Nanobody replacements against a DUF2750 domain-containing protein

The target is a DUF2750 domain-containing protein.

Target sequence: MTDSSVDPQANHDCFVREVRASGLVWGLQSDHGWAVCESVEYEETDVYVFWSTAEQAAIHCTDDWAGYTPASLKLDLFIDTWLAGMSEDGVLVGTNWDAELEGLEVEPSDLAEELLIDEYEEEDDDGPQDDDRDRP

Starting nanobody, with each chain numbered sequentially: QVQLQESGGGLVQAGGSLRLSCAASGSFIVIELAGWYRQAPGKQRELLASIDYDGDTNYADSVKDRFTISRDNAKNTVYLQINSLKPEDTAVYYCNSDIERAPGPLEDYWGQGTQVTVSS

Computed backbone of the complex, before any changes:
């Protein structure tokens, strides 16, 4: 059973929110690399799928991915190394895909921007919520 | 491709110190687990120290009071500080690291080794 009423955009928004809160990104890893599948939107394009919790990732350790194990990446490493490398390689990111492996395929650079918006300006240390989230 | 390059070896007097470095080359790489080994002539290669990505370390009992492993993730470099050197520390020192090129697989790499010679 998958709650197919779950909105892919809502799952993506949840990914961004929860990853920023925990500082961790979860994927599935084996000695052959990270879990990957082919894009449904683009020919000859790989999608690497990540989740905001270990539990969400773990439900996918079945079938073709039965030999994989949930593995975490620290958020700064994910942004600085994984997303940068994936952007260079022309691959896409799947964020919090559901139990049927359905969800958004996002550009790594766009995802990096989303994750960085609040990372340097979380709460803004002077206390008040302000509008300077996009200042350099 | 990813390569490991050791440096910092050489000839040193007993009681002296050296700092060995192991630099990993390549773009978008992460060193997950790294270790320093040594092999003296006629002996088996032995693990001296290891350090994981989070900085957690382990040491062989034979060296834990004299050797310190550390890492600089920004430079993709792992260090071994070797103090109070004795002639029996004379060996070729090797680094070994499990490295992944994101999003590629985690692979095991060895350096070519650096000679440490301790004179009495």
């Amino acid at each position: 059973m998958t709650d197919s009423s779950v909105d892919p955009q809502a799952n993506h928004d949840c990914f961004v929110r929860e990853v920023r809160a925990s500082g961790l990104v979860w994927g599935l890893q084996s000695d052959h690399g990270w879990a990957v599948c082919e894009s449904v939107e683009y020919e000859e394009t790989d999608v690497y799928v990540f989740w905001s919790t270990a539990e969400q990732a773990a439900i996918h350790c079945t079938d073709d991915w039965a030999g994989y194990t949930p593995a975490s990446l620290k958020l700064d490493l994910f942004i600085d190394t994984w997303l940068a490398g994936m952007s260079e390689d022309g691959v896409l990111v799947g964020t919090n895909w559901d139990a049927e492996l359905e969800g958004l395929e996002v550009e790594p650079s766009d995802l990096a921007e989303e994750l960085l918006i609040d990372e340097y300006e979380e709460e803004d240390d002077d206390g008040p919520q302000d509008d300077d989230r996009d200042r350099p | 491709q990813v390569q490991l390059q050791e440096s910092g070896g050489g000839l040193v007097q007993a009681g002296g110190s050296l700092r060995l470095s192991c630099a990993a080359s390549g773009s978008f790489i992460v060193i997950e687990l790294a270790g320093w080994y040594r092999q003296a002539p006629g002996k088996q290669r032995e693990l001296l120290a290891s350090i994981d990505y989070d900085g957690d370390t382990n040491y062989a009992d034979s060296v834990k009071d004299r050797f310190t492993i550390s890492r600089d993730n920004a430079k993709n470099t792992v260090y071994l500080q070797i103090n109070s050197l004795k002639p029996e520390d004379t060996a070729v020192y090797y680094c070994n690291s499990d490295i992944e090129r994101a999003p590629g697989p985690l692979e095991d790499y060895w350096g070519q080794g650096t000679q440490v010679t301790v004179s009495s």

All structures and outcomes here come from computation, not from measurement.

Problem: Where does the P103→R variant land relative to the starting nanobody?

Solution: Below it in predicted binding. In CDR3, P103 rests against the target's Y48, W82 and M86. With arginine, the complex cannot be modelled reliably; a long, charged side chain probably suits this hydrophobic patch poorly. The starting nanobody remains the current lead.

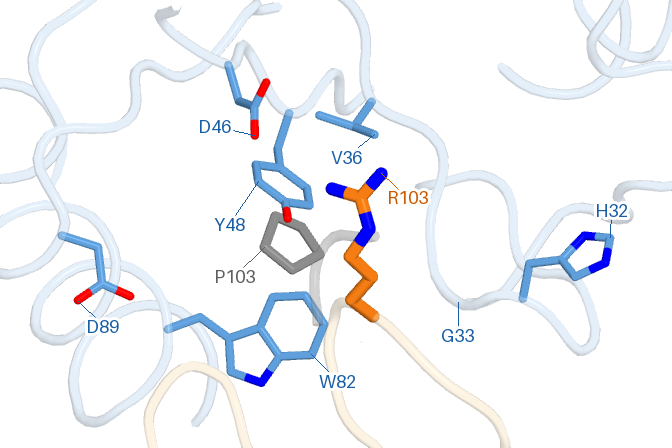
P103→R near target Y48, W82 and D89, with the old side chain gray, the new one orange and target residues blue. The close-ups each come from a single predicted structure, whose polar contacts are dashed; the text goes by what most predictions agree on, which may be fewer bonds.

Problem: Does V30→L + G104→V give stronger binding than the current lead?

Solution: No, predicted binding weakens. V30 in CDR1 meets the target's helical residues L77 and W82, while G104 in CDR3 grazes target loop residues G33 and W34. The variant has no dependable placement. Added bulk may be responsible, but this pair cannot show which replacement matters.

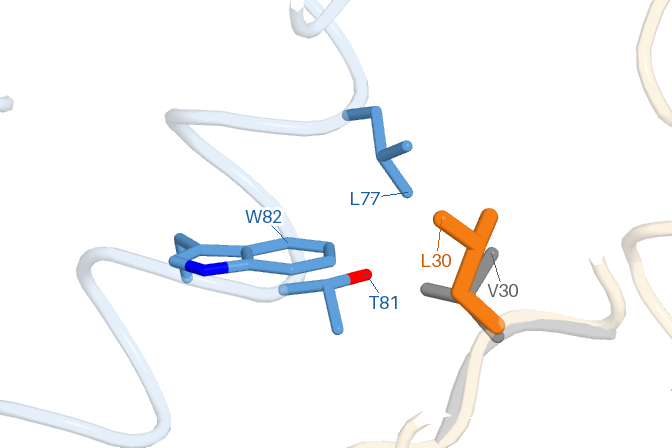
V30→L overlaid on the earlier pose, beside target L77, T81 and W82.

Problem: How does V30→R compare with the current lead in affinity?

Solution: It is predicted to fall short. Valine offers target L77 and W82 a compact nonpolar surface. Arginine leaves the binding geometry uncertain, plausibly because it brings both length and charge to that spot.

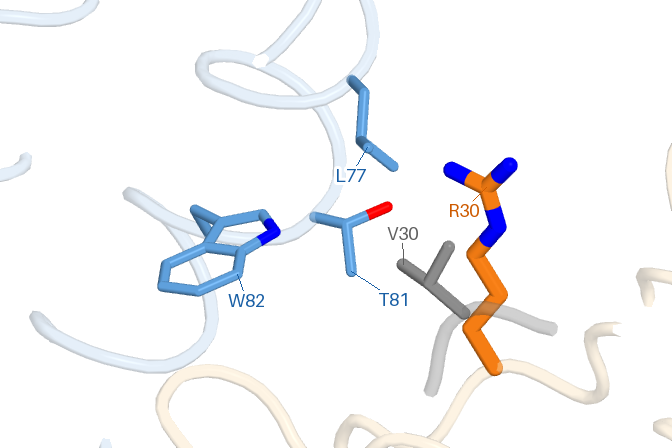
V30→R beside target L77, T81 and W82.

Problem: What does G104→S do to binding?

Solution: It impairs predicted binding, and no clear arrangement of the complex emerges. Glycine's faint contact with target G33 and W34 does not explain this. Perhaps CDR3 needs a backbone shape that glycine adopts more easily.

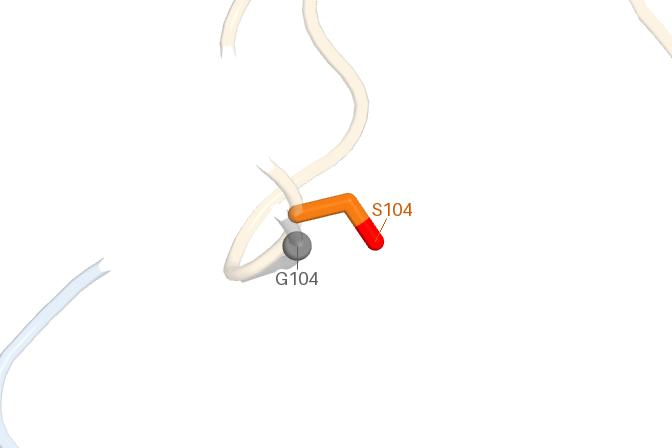
G104→S, with no target residue near enough to draw.

Problem: Does D54→I hurt or help binding?

Solution: It hurts, by prediction. D54 in CDR2 forms a salt bridge with K74 on a target strand. Isoleucine cannot pair with that positive charge, which may be why the variant lacks a trustworthy fit.

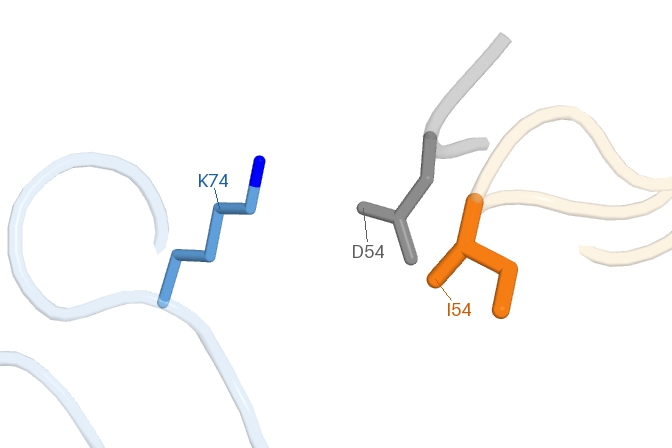
D54→I beside target K74.

Problem: Where does V30→I land relative to the current lead?

Solution: Below it in computed binding, with its placement unresolved. Isoleucine is only a methylene larger than valine and similarly nonpolar, so room beside target L77 and W82 may be tight. That would also fit the leucine and arginine results.

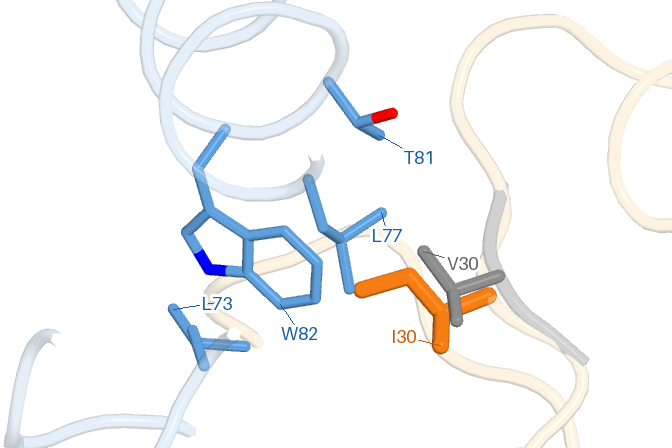
V30→I overlaid on the earlier pose, near target L73, L77, T81 and W82.

Problem: Does E100→M strengthen binding over the current lead?

Solution: Yes, much stronger binding is predicted. E100 in CDR3 hydrogen-bonds to target W34 and lies against W82. Methionine gives up the hydrogen bond and nestles against both tryptophans, which apparently prefer a flexible nonpolar neighbour to a charged one. This variant becomes the current lead.

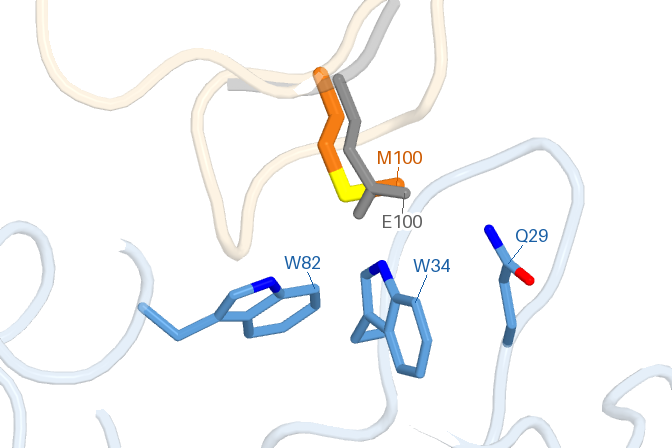
E100→M among target Q29, W34 and W82.

Problem: How does adding A102→P compare with the current lead in affinity?

Solution: It is predicted to outperform it by far. Like alanine, proline at this CDR3 position contacts target W82, but the neighbouring binder residue P103 gains a backbone-to-backbone hydrogen bond with target W34. Proline's ring may hold the loop in a shape that favors this bond. The current lead now carries E100→M + A102→P.

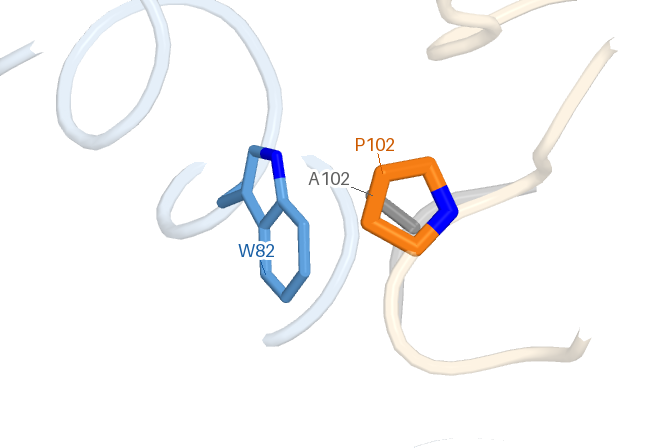
A102→P beside target W82.

Problem: What does P103→L do to binding?

Solution: It severely impairs predicted binding. Besides making its backbone hydrogen bond, P103 sits against target W34, Y48, W82 and M86. Leucine yields no reliable complex, suggesting that hydrophobicity cannot substitute for proline's shape.

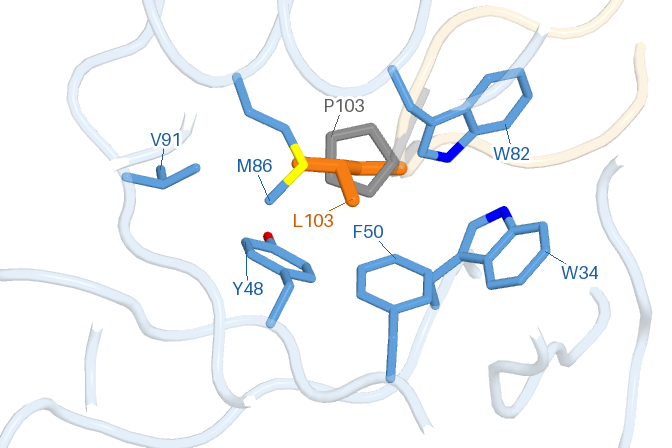
P103→L among target W34, Y48, W82 and M86.

Problem: Does P103→Y hurt or help binding?

Solution: It hurts predicted binding greatly, leaving the nanobody's position uncertain. Tyrosine could in principle stack with target W34, Y48 or W82, but it is probably too bulky for proline's place and restrains the backbone less.

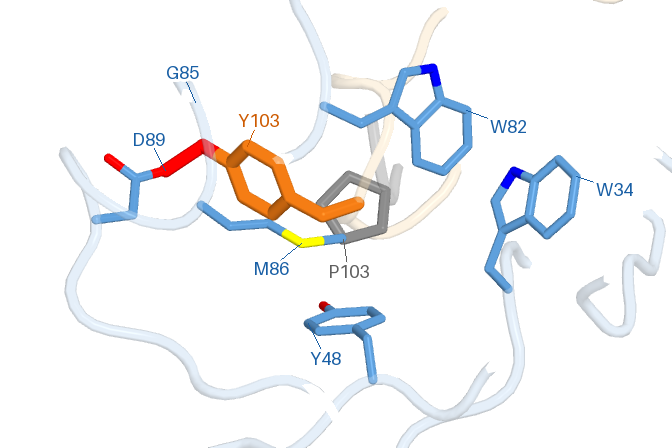
P103→Y near target W34, Y48, W82 and M86.

Problem: Where does M100→R + P105→Y land relative to the current lead?

Solution: Far below it in predicted binding. Where methionine lies against target W34 and W82, arginine only brushes Q29 and W34. Further along CDR3, tyrosine keeps proline's contacts with target H32 and G33 and adds a hydrogen bond to the H32 backbone. Meanwhile, binder P103 loses its bond to target W34. The losses seem to outweigh the gain, though neither replacement can be blamed alone.

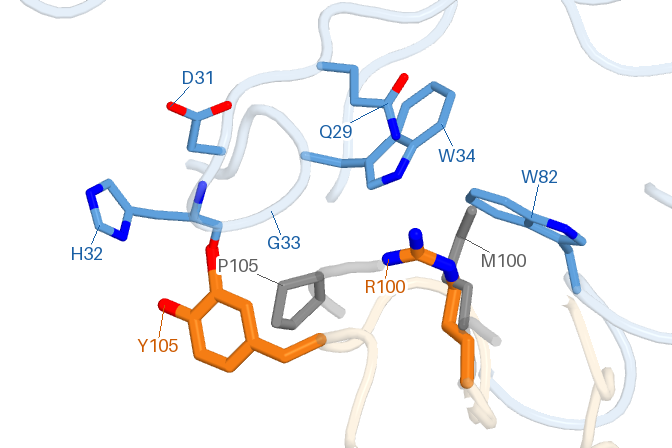
M100→R + P105→Y near target Q29, H32, G33, W34 and W82.

Problem: Does I29→L + Y53→M bring stronger binding than the current lead?

Solution: Yes, predicted binding strengthens. Position 29 in CDR1 skims target T81 with either side chain. In CDR2, Y53 leans on target L77, whereas methionine hardly reaches it. These contacts do not explain the gain, and neither replacement is tested alone. Both join the current lead.

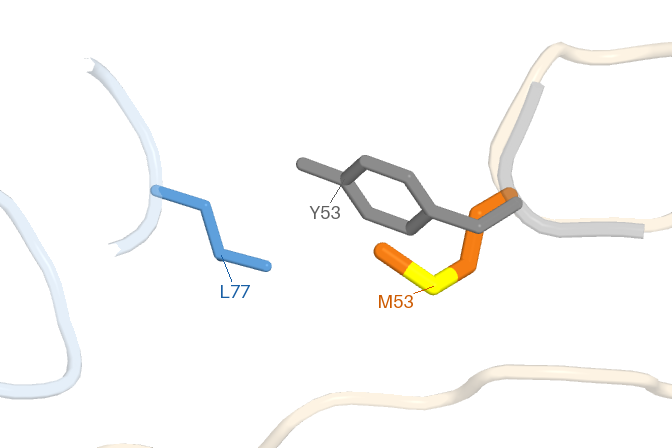
Y53→M beside target L77.

Problem: How does P103→N compare with the current lead in affinity?

Solution: It is predicted to fall far short, with no convincing bound arrangement. Asparagine is fairly small but polar, a likely mismatch for target W34, Y48, W82 and M86. Since arginine, leucine and tyrosine also lose here, proline's compact, rigid ring seems to be what counts.

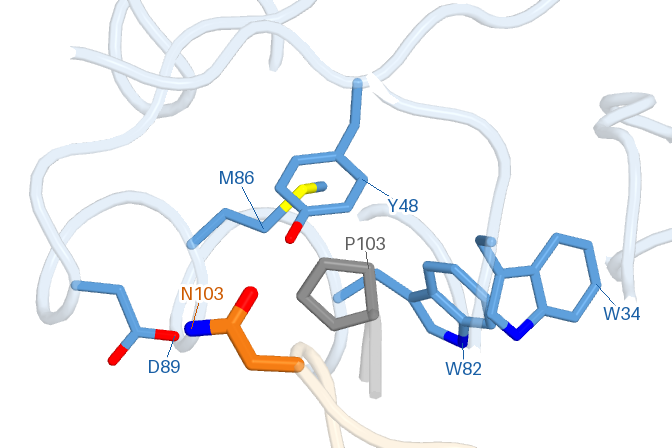
P103→N overlaid on the earlier pose, among target W34, Y48, W82 and M86.

Problem: What does P105→Q do to binding?

Solution: It impairs modelled binding. Proline rests on target H32 and G33; glutamine contacts D31 and H32 and hydrogen-bonds to the D31 backbone. Binder V30 and P102 gain contact with target T81, but binder P103 loses its backbone bond to target W34. That bond also disappears in the variant containing P105→Y, so P105 may help align the loop.

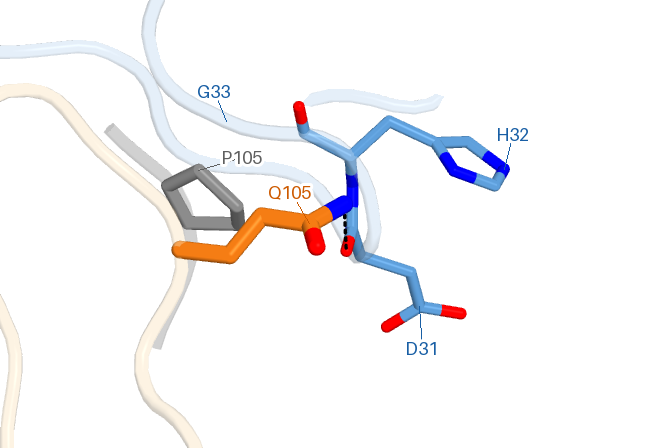
P105→Q beside target D31, H32 and G33.

Problem: Does M100→F hurt or help binding?

Solution: It hurts predicted binding badly. Phenylalanine keeps methionine's packing with target W82 but not with W34, and new contacts from binder F28 and P102 to target T81 do not compensate. A rigid ring may be unable to fit both tryptophans as methionine does.

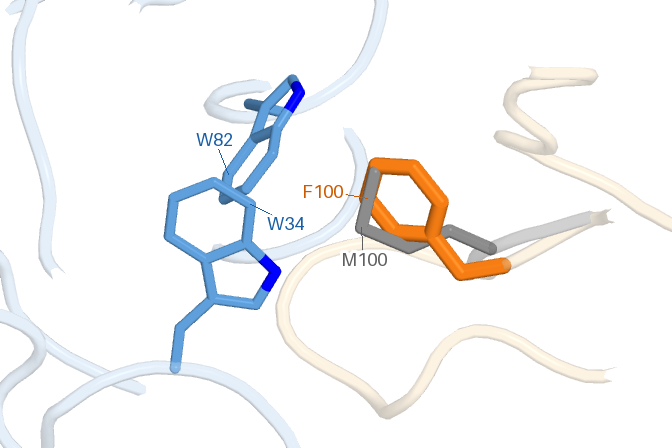
M100→F beside target W34 and W82.

The best design overall carries I29→L + Y53→M + E100→M + A102→P. Its interface is modelled with confidence, and its predicted binding is far better than the starting nanobody's.

Final sequence: QVQLQESGGGLVQAGGSLRLSCAASGSFLVIELAGWYRQAPGKQRELLASIDMDGDTNYADSVKDRFTISRDNAKNTVYLQINSLKPEDTAVYYCNSDIMRPPGPLEDYWGQGTQVTVSS

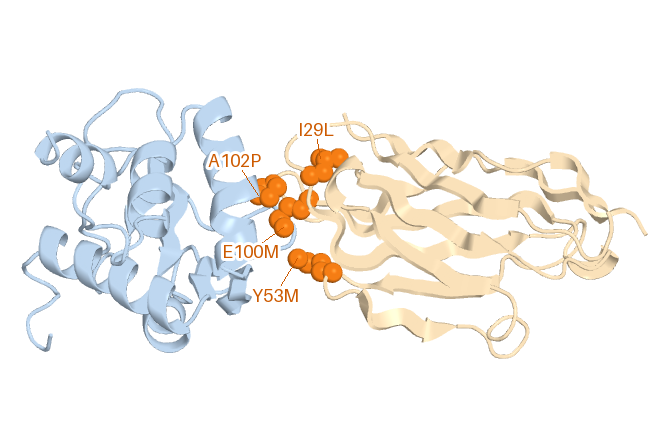
The final complex, with the target pale blue, the binder pale orange and side chains that differ from the start as orange spheres.

The predictions favor a binder whose CDR3 fits closely against the target's hydrophobic patch of W34, Y48, W82 and M86. That means flexible, nonpolar methionine at binder position 100, prolines at 102 and 103, and a backbone hydrogen bond from 103 to target W34. Glycine is preferred at 104 and proline at 105, beside the target's loop.

Around this core, the favored design sets aromatic F28 against target A84, G85 and E88, and small, nonpolar V30 against target L77. It pairs acidic D54 with target K74, and basic R101 with target E88 and D89. The roles of binder F28 and R101 rest on modelled contacts alone, and L29 and M53 are supported only as a pair.

On the binder, the predictions argue against enlarging V30, making D54 hydrophobic, placing a charge or a phenyl ring at 100, replacing P103 or G104, and gaining a hydrogen bond at 105 while losing the backbone bond to target W34.